# Designing a nanobody against an acyl-CoA thioesterase

The target is an acyl-CoA thioesterase from the Terrabacteria group.

Target sequence: MTTEGLLVAEKEIEVNGYDIDAMGVVSNIVYIRWFEDLRTAFINQHMNYSTMINQGISPILMKTEAEYKVPVTIHDKPVGRIYLVKASKMKWVFQFEIVSAHGVHCIGTQTGGFYRLSDKKITSVPQVFQDILATK

Starting nanobody, numbered sequentially rather than by an antibody scheme: QVQLVEYGGGSVQAGGYLRLSCVASGSSGIFLLMGWYRQAPGKERELVASILTNGDTYYADSVKGRFTISRDNAKNTVYLQMNSLKPEDTAVYYCAAYRLSPTYRQYWGQGTQVTVSS

Predicted structure:
Amino acid sequence: MTTEGLLVAEKEIEVNGYDIDAMGVVSNIVYIRWFEDLRTAFINQHMNYSTMINQGISPILMKTEAEYKVPVTIHDKPVGRIYLVKASKMKWVFQFEIVSAHGVHCIGTQTGGFYRLSDKKITSVPQVFQDILATK
Amino acid sequence: QVQLVEYGGGSVQAGGYLRLSCVASGSSGIFLLMGWYRQAPGKERELVASILTNGDTYYADSVKGRFTISRDNAKNTVYLQMNSLKPEDTAVYYCAAYRLSPTYRQYWGQGTQVTVSS
């Protein structure tokens, strides 16, 4: 069975002049920063960096996929959304969308896990994140 | 299953007005982006107007100032008020709605004919 991802954060995105490339559109790498901003907003709701440091763990990003559709320009007012698709013991999966009234600009997927700092090995996704989908 | 149903198409004289509506059914969630496209004979389908859940809008230059898009988020319904109609507005108008989860999907209505005679 396929389950719908849970919307876990949403942000109105400010397009800055320095985001714009020579062709007058937002550079493709900027979308990856927007994905990180969204992920950070969600993670901070549940487990701050101090807690992660005290537990000796860090998230680790393993894969990013992005499909670029309609380019963002300085005149757009995009909204970014992040959906939690999977949070199992071994991995997490997020979906992303960047959309404005002008159209769908980008959709993406990121996959990763958690990393134990002491021995540089993959460790469990914190239970707090696993529990979010259980209440869905 | 998602269905989009358009209402309000028809024939009018130049300078007249029409109001289109589109009801999306069969969805458990709100569509983030809804809008109207049109296709005239022999031309490519083009975006006319669109609206996000937060009320932000886009209008094609050819309709700006004459058309107004609005939506009712609770009913997943989008409206297009078309004023000061011109023969150039003659086309089949399609309702469209977008959502990502679980997979990217844009949904289309069957289209409704708008004819503006001079």

All structures here are predicted, and every judgment about binding is computed from them rather than measured.

## CDR3 and the edge of CDR2

What does Y98V do in CDR3, where the starting nanobody's tyrosine hydrogen-bonds to target E97 and rests against V99 and V104?

Prediction: The modelled interface deteriorates sharply, and the starting design remains the reference. Valine only grazes target V104. Binder L100 picks up that residue, but binder L32 loses target R81 and E97, and binder L33 loses target V99. The tyrosine probably helps seat CDR1 as well as making its own contacts.

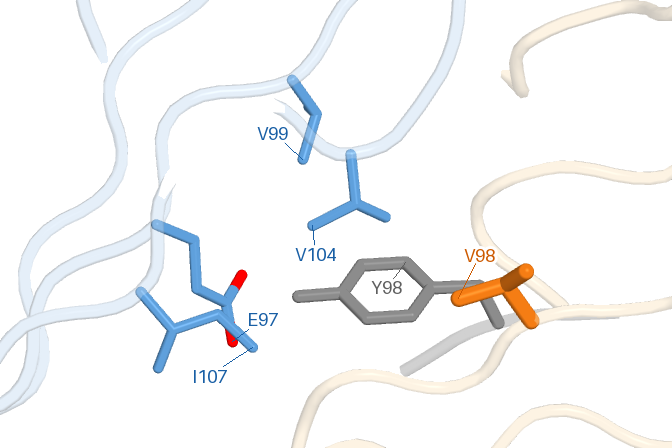
Y98V is shown with the old side chain in gray, the new one in orange, and target E97, V99, V104 and I107 in blue. These views use one predicted model apiece and draw its polar contacts as dashes; a bond that most other predictions lack is treated as absent in the text.

How does L100K fare, replacing a CDR3 leucine that lies against target Y83, E97 and I107?

Prediction: The mutation is expected to help, and this candidate becomes the reference. Lysine keeps target Y83 and E97 and trades I107 for a hydrogen bond to Q95. A polar group seems to suit this partly polar patch, even though binder L32 loses target E97 and binder S101 loses its hydrogen bond to the target G5 backbone.

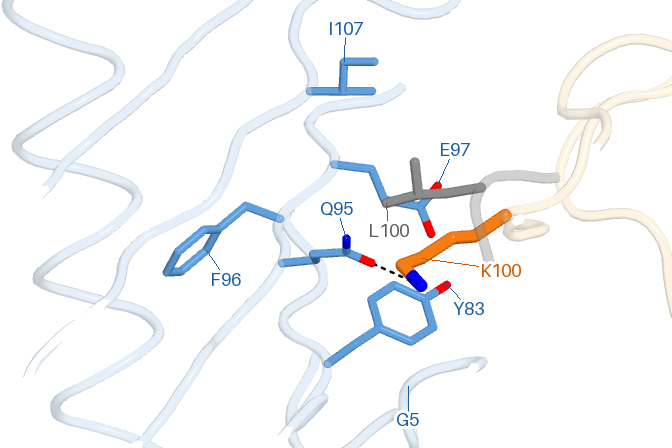
L100K is shown with target Y83, Q95, E97 and I107.

What about T57I, at a CDR2 threonine that only brushes target A101?

Prediction: The modelled interface is essentially unchanged, so the reference keeps threonine. Isoleucine makes the same marginal contact, suggesting that this position contributes little.

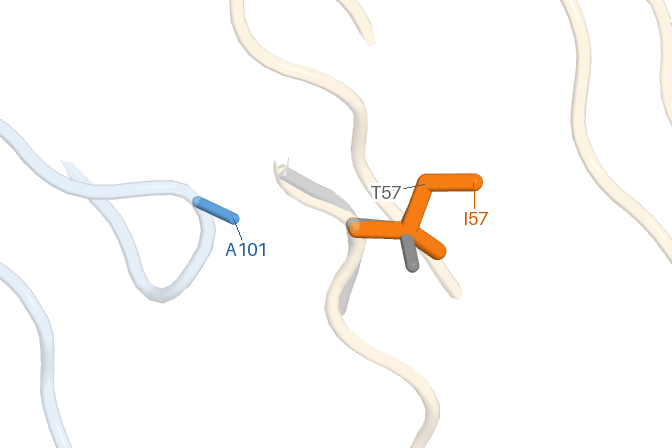
T57I is shown beside target A101.

What follows from K100S+T103S in CDR3? The lysine contacts target Y83 and E97 and hydrogen-bonds to Q95, while the threonine has no lasting partner.

Prediction: The modelled interface improves, and both mutations enter the reference. Binder S100 hydrogen-bonds to target E97, binder S101 regains target G5 and Y83, and binder Y98 gains contact with target V99. A small hydrogen-bond donor at 100 may let the loop settle better, though neither mutation is tested alone.

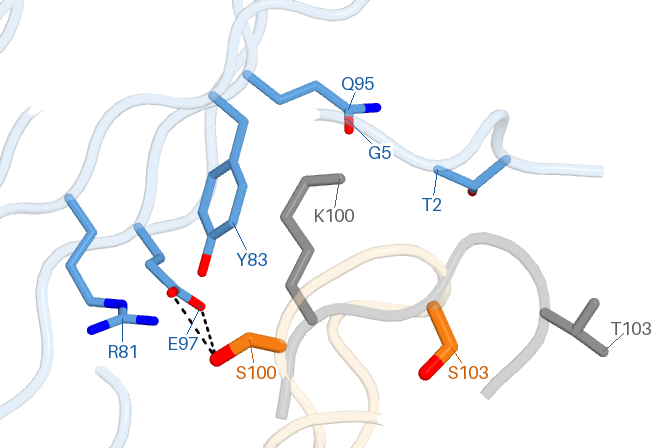
K100S+T103S is shown with target G5, Y83, Q95 and E97.

## The target's strands and the loop around A101

What comes of L52I+Y104S? In CDR2, L52 touches target S100. In CDR3, Y104 now lies across target Y83, Q95, E97 and I107, with a hydrogen bond to Q95.

Prediction: The pair is expected to hurt badly and is set aside. Isoleucine touches target S100 and A101, but serine only skims Q95 and E97, and binder framework residue L47 loses target H102. Removing the broad aromatic ring is a plausible cause, although L52I may contribute.

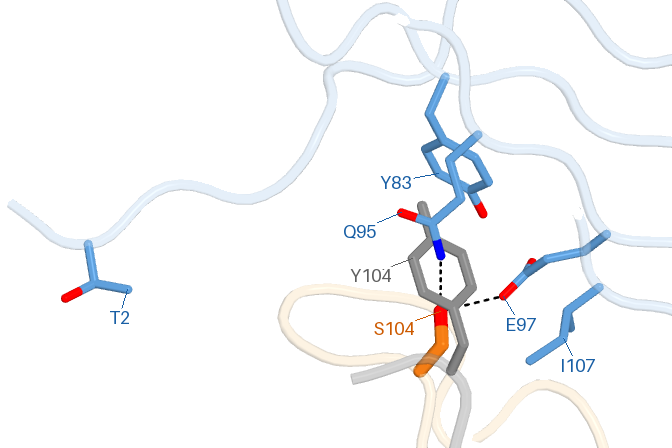
Y104S is shown with target Y83, Q95, E97 and I107.

How does the nanobody respond to L33M+S50K+S101G, one mutation in each CDR? Its L33 sits against target V99, A101 and G103. Its S50 hydrogen-bonds to the target A101 backbone, and its S101 to the target G5 backbone while touching Y83.

Prediction: The modelled interface deteriorates severely, and the reference stands. The candidate cannot be placed reliably, so its contacts are unknown. Losing the serine hydroxyls or crowding in a long lysine could be responsible.

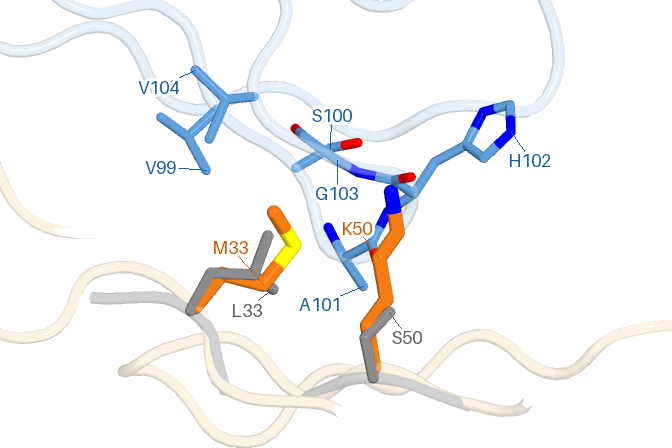
L33M+S50K is laid onto the reference's pose beside target V99 through V104.

What is the effect of L32Y+Y58T+Y104Q? CDR1's L32 meets target R81 and V99, CDR2's Y58 meets target A101 and H102, and Y104 covers target Y83, Q95, E97 and I107.

Prediction: These mutations are expected to hurt greatly and are not kept. Binder Y32 retains the leucine's partners, T58 adds a hydrogen bond to target H102, and Q104 bonds to target Q95 and the F96 backbone. Binder S101 and P102 also bond to Q95. However, position 104 loses target Y83 and E97, and binder Y98 loses target V99. The added hydrogen bonds apparently cannot replace aromatic packing.

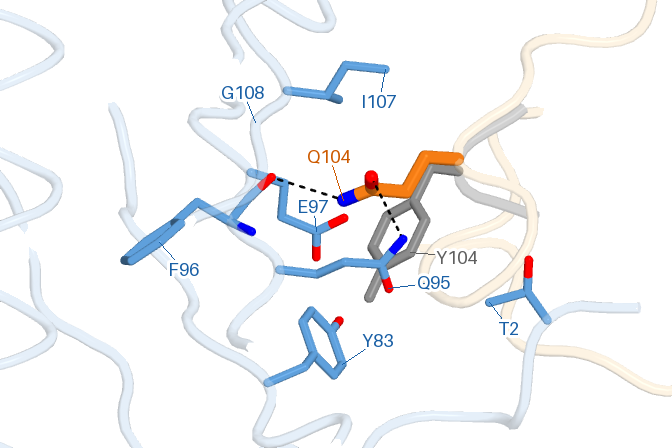
Y104Q is shown with target Y83, Q95, F96 and I107.

Where does L33T+N54D+Y98W lead? Binder L33 touches target V99, A101 and G103, and CDR2's N54 grazes target V79. Binder Y98 hydrogen-bonds to target E97 and lies against V99, V104 and I107.

Prediction: The modelled interface deteriorates markedly, leaving the reference as it is. No dependable pose emerges. Tryptophan may be too bulky or threonine too short and polar, but their effects cannot be separated from that of the new charge at 54.

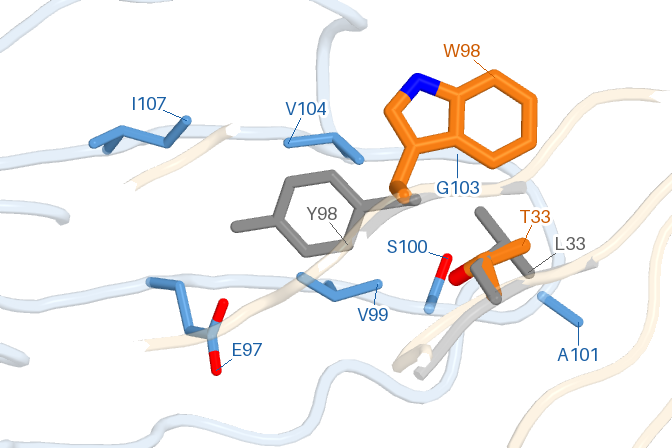
L33T+Y98W is superimposed on the reference's pose near target E97, V99, A101 and V104.

What happens with L32F+N54S+Y104F? Binder L32 contacts target R81 and V99, N54 brushes target V79, and Y104 spans target Y83, Q95, E97 and I107, hydrogen-bonding to Q95.

Prediction: The modelled interface improves, making this candidate the reference. Binder F32 adds target V79 and E97, while S54 has no persistent contact. Binder F104 keeps the tyrosine's packing without its hydrogen bond, which suggests that the ring matters more than the hydroxyl. Wider coverage at 32 may explain the gain, but no candidate isolates it.

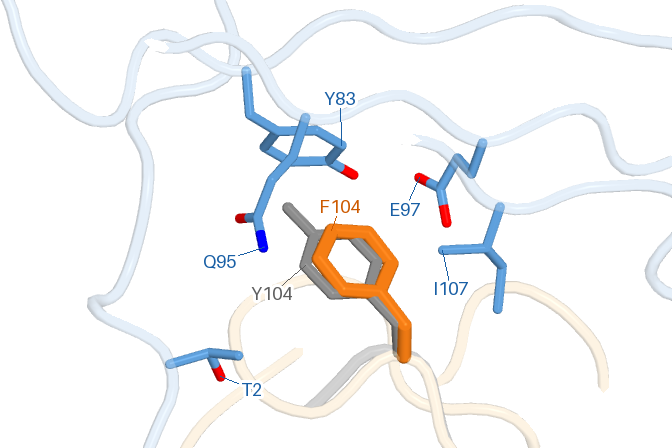
Y104F is shown with target Y83, Q95, E97 and I107.

## Individual side chains in CDR2 and CDR3

How does L52Q fare, given that the leucine rests on target S100 and A101?

Prediction: It is expected to hurt severely, so leucine stays. The candidate has no reliable placement. A polar amide is probably a poor substitute for leucine beside the methyl group of target A101.

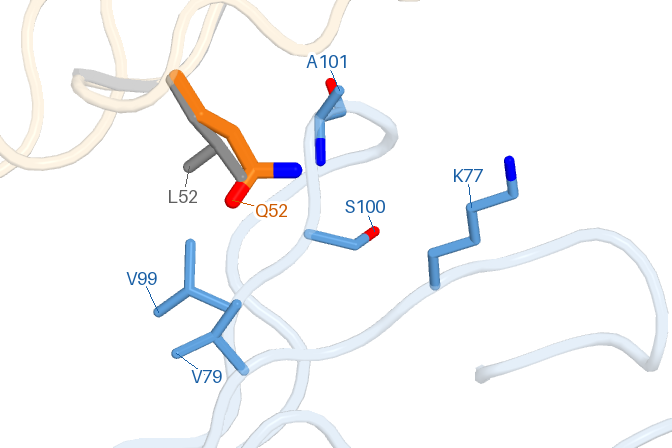
L52Q is laid onto the reference's pose near target V79, S100 and A101.

What does Y58H do where the tyrosine leans on target A101 and H102?

Prediction: The modelled interface deteriorates steeply, and the mutation is dropped. The pose is too uncertain to supply contacts. Histidine's smaller, more polar ring may cover this target loop less well.

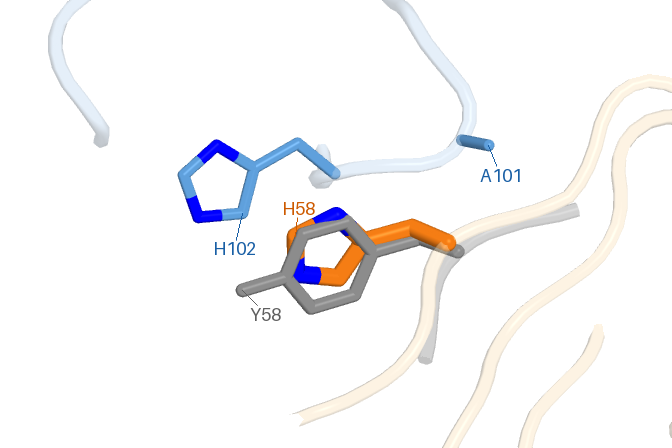
Y58H is shown with target A101 and H102.

And Y98I, replacing the tyrosine that hydrogen-bonds to target E97 and contacts V99 and V104?

Prediction: Isoleucine is expected to hurt a great deal, and the reference keeps tyrosine. No trustworthy pose is found. Together with Y98V, this suggests that hydrophobicity alone cannot replace tyrosine's reach, ring and hydroxyl.

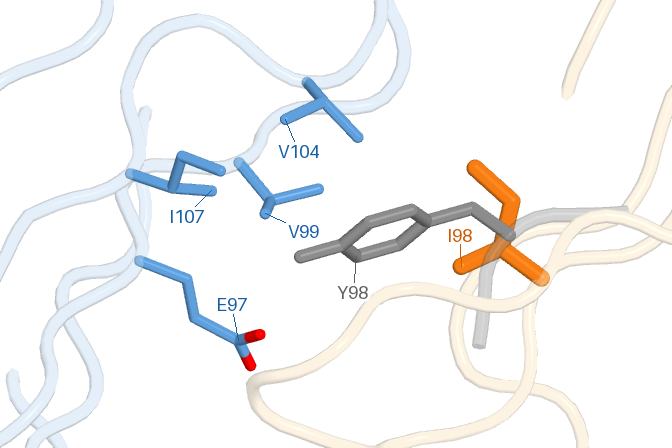
Y98I is shown with target E97, V99, V104 and I107.

## Around the serines of CDR2 and CDR3

What results from S50W+D56E+T57G in CDR2? The serine hydrogen-bonds to the backbone of target A101, a residue that binder D56 and T57 only skim.

Prediction: The modelled interface deteriorates heavily, and none of the mutations is retained. With no settled pose, the cause is uncertain. Tryptophan may not fit the serine's space, and glycine may loosen the loop.

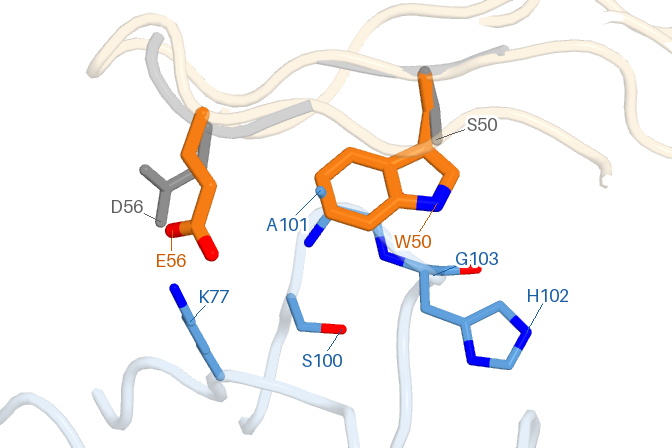
S50W+D56E is overlaid on the reference's pose with target K77, A101 and H102.

How about D56T+S101R? The aspartate lightly touches target A101, and the serine hydrogen-bonds to the target G5 backbone and contacts Y83.

Prediction: This pair is expected to hurt substantially and is discarded. Threonine remains marginal, while arginine keeps target Y83 but loses the backbone bond. Binder F32 also loses target E97. The contacts point toward S101R, though it is not tested alone.

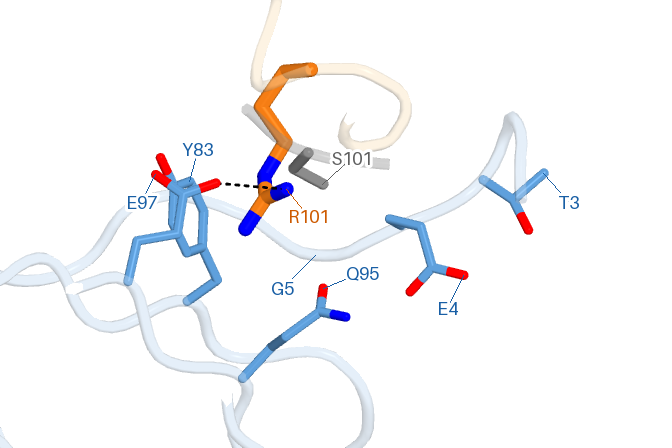
S101R is shown with target E4, G5, Y83 and E97.

What does CDR3 make of S100N+S101G+F104Y? Binder S100 hydrogen-bonds to target E97, S101 engages target G5 and Y83, and F104 covers target Y83, Q95, E97 and I107.

Prediction: The modelled interface deteriorates sharply, so the reference holds. Asparagine makes only glancing contacts, the glycine backbone bonds to target Y83 and E97, and tyrosine shifts to target K69, V104 and I107. Binder P102 gains target Q95, but binder F32 loses target E97 and binder Y98 loses target V99. Earlier references accommodate Y104, so the likelier problem is loop rearrangement after the loss of the serines.

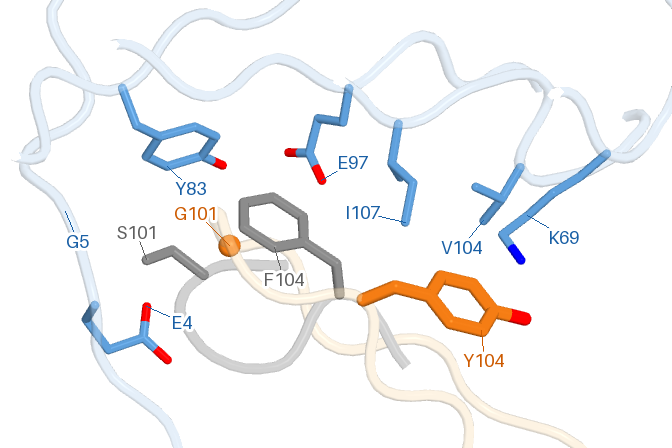
S101G+F104Y is shown with target G5, K69, Y83, E97 and V104.

What is the outcome of D56Y+Y58K in CDR2, where the aspartate grazes target A101 and the tyrosine lies against A101 and H102?

Prediction: The combination is expected to hurt badly and is not carried forward. It yields no credible pose to inspect. Loss of Y58 is a reasonable suspect given Y58H, although added bulk at 56 may also matter.

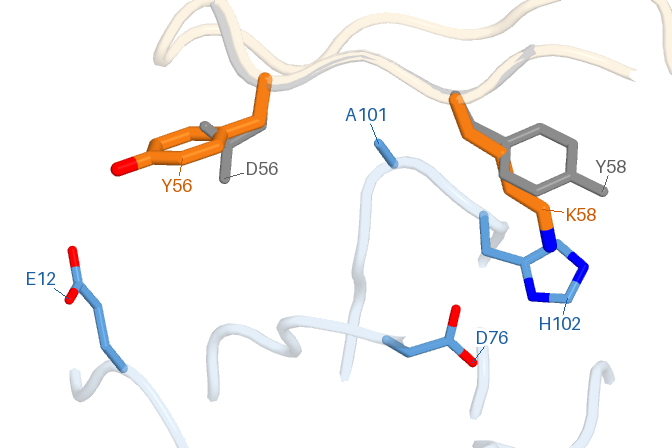
D56Y+Y58K is laid onto the reference's pose with target E12, D76, A101 and H102.

What does Y98T+S100I bring? Both original residues hydrogen-bond to target E97, and the tyrosine also contacts target V99 and V104.

Prediction: The modelled interface deteriorates greatly, and the reference is unchanged. Threonine scarcely reaches target V104, and isoleucine lies against E97 and V99 without a hydrogen bond. Binder F104 gains target K69 and V104, but binder F32 and L33 lose target E97 and V99 respectively, and binder S101 loses its bond to target G5. Depriving the E97 carboxylate of these donors is probably costly.

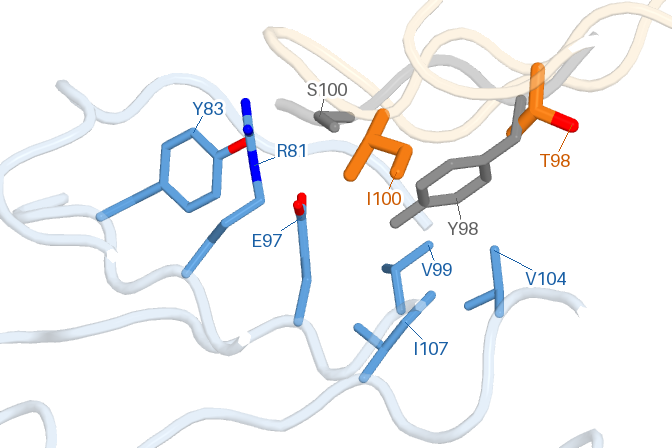
Y98T+S100I is shown with target E97, V99 and V104.

What happens when L52V shortens the CDR2 leucine that touches target S100 and A101?

Prediction: Valine is expected to hurt, though less than glutamine, and is not adopted. It keeps target A101 but loses S100, and binder F32 loses target E97. It seems to have suitable chemistry but too little reach.

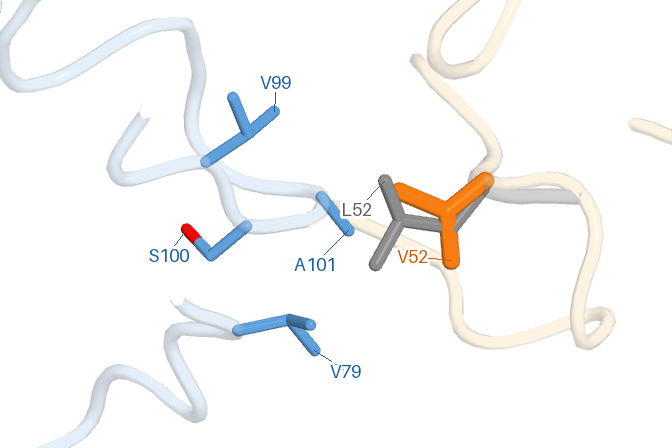
L52V is shown with target V79, V99, S100 and A101.

## The interface as a whole

The best candidate carries L32F+N54S+L100S+T103S+Y104F. Its interface is predicted with confidence and is greatly improved over that of the starting nanobody.

Final sequence: QVQLVEYGGGSVQAGGYLRLSCVASGSSGIFFLMGWYRQAPGKERELVASILTSGDTYYADSVKGRFTISRDNAKNTVYLQMNSLKPEDTAVYYCAAYRSSPSFRQYWGQGTQVTVSS

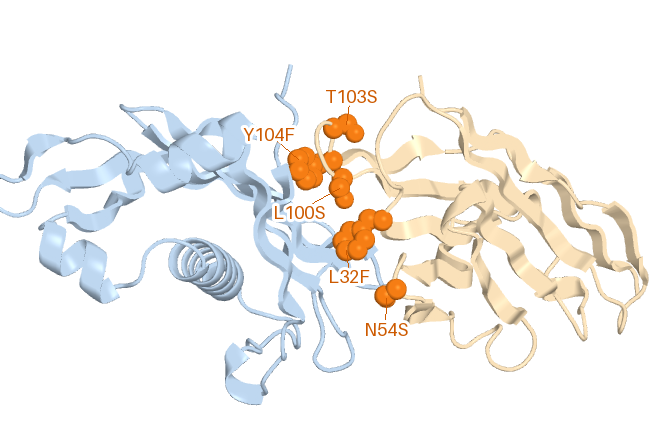
The final complex is shown with the target in pale blue, the binder in pale orange, and side chains that differ from the start as orange spheres.

On the target's strands, the predictions favor aromatic rings accompanied by small hydrogen-bond donors. Binder Y98 has the most direct support, bonding to target E97 while covering V99 and V104. Phenylalanine is favored at binder 32, over target V79, R81, E97 and V99, and at binder 104, over target Y83, Q95, E97 and I107. Serines at binder 100 and 101 bond to target E97 and the G5 backbone. The evidence for these phenylalanines and serines comes from combined mutations.

Around target S100 to G103, the predictions favor a full-length leucine at binder 52 and tyrosine at 58. Hydrophobic L33 and small, backbone-bonding S50 also appear worth keeping in the binder, while its positions 54, 57 and 103 make little contact and seem more permissive.

The predictions argue against aliphatic replacements at binder 98, a shorter or polar residue at 52, and histidine at 58. With less certainty, they also disfavor bulky residues at 50 or 101, and giving up the ring at 104, even in exchange for extra hydrogen bonds.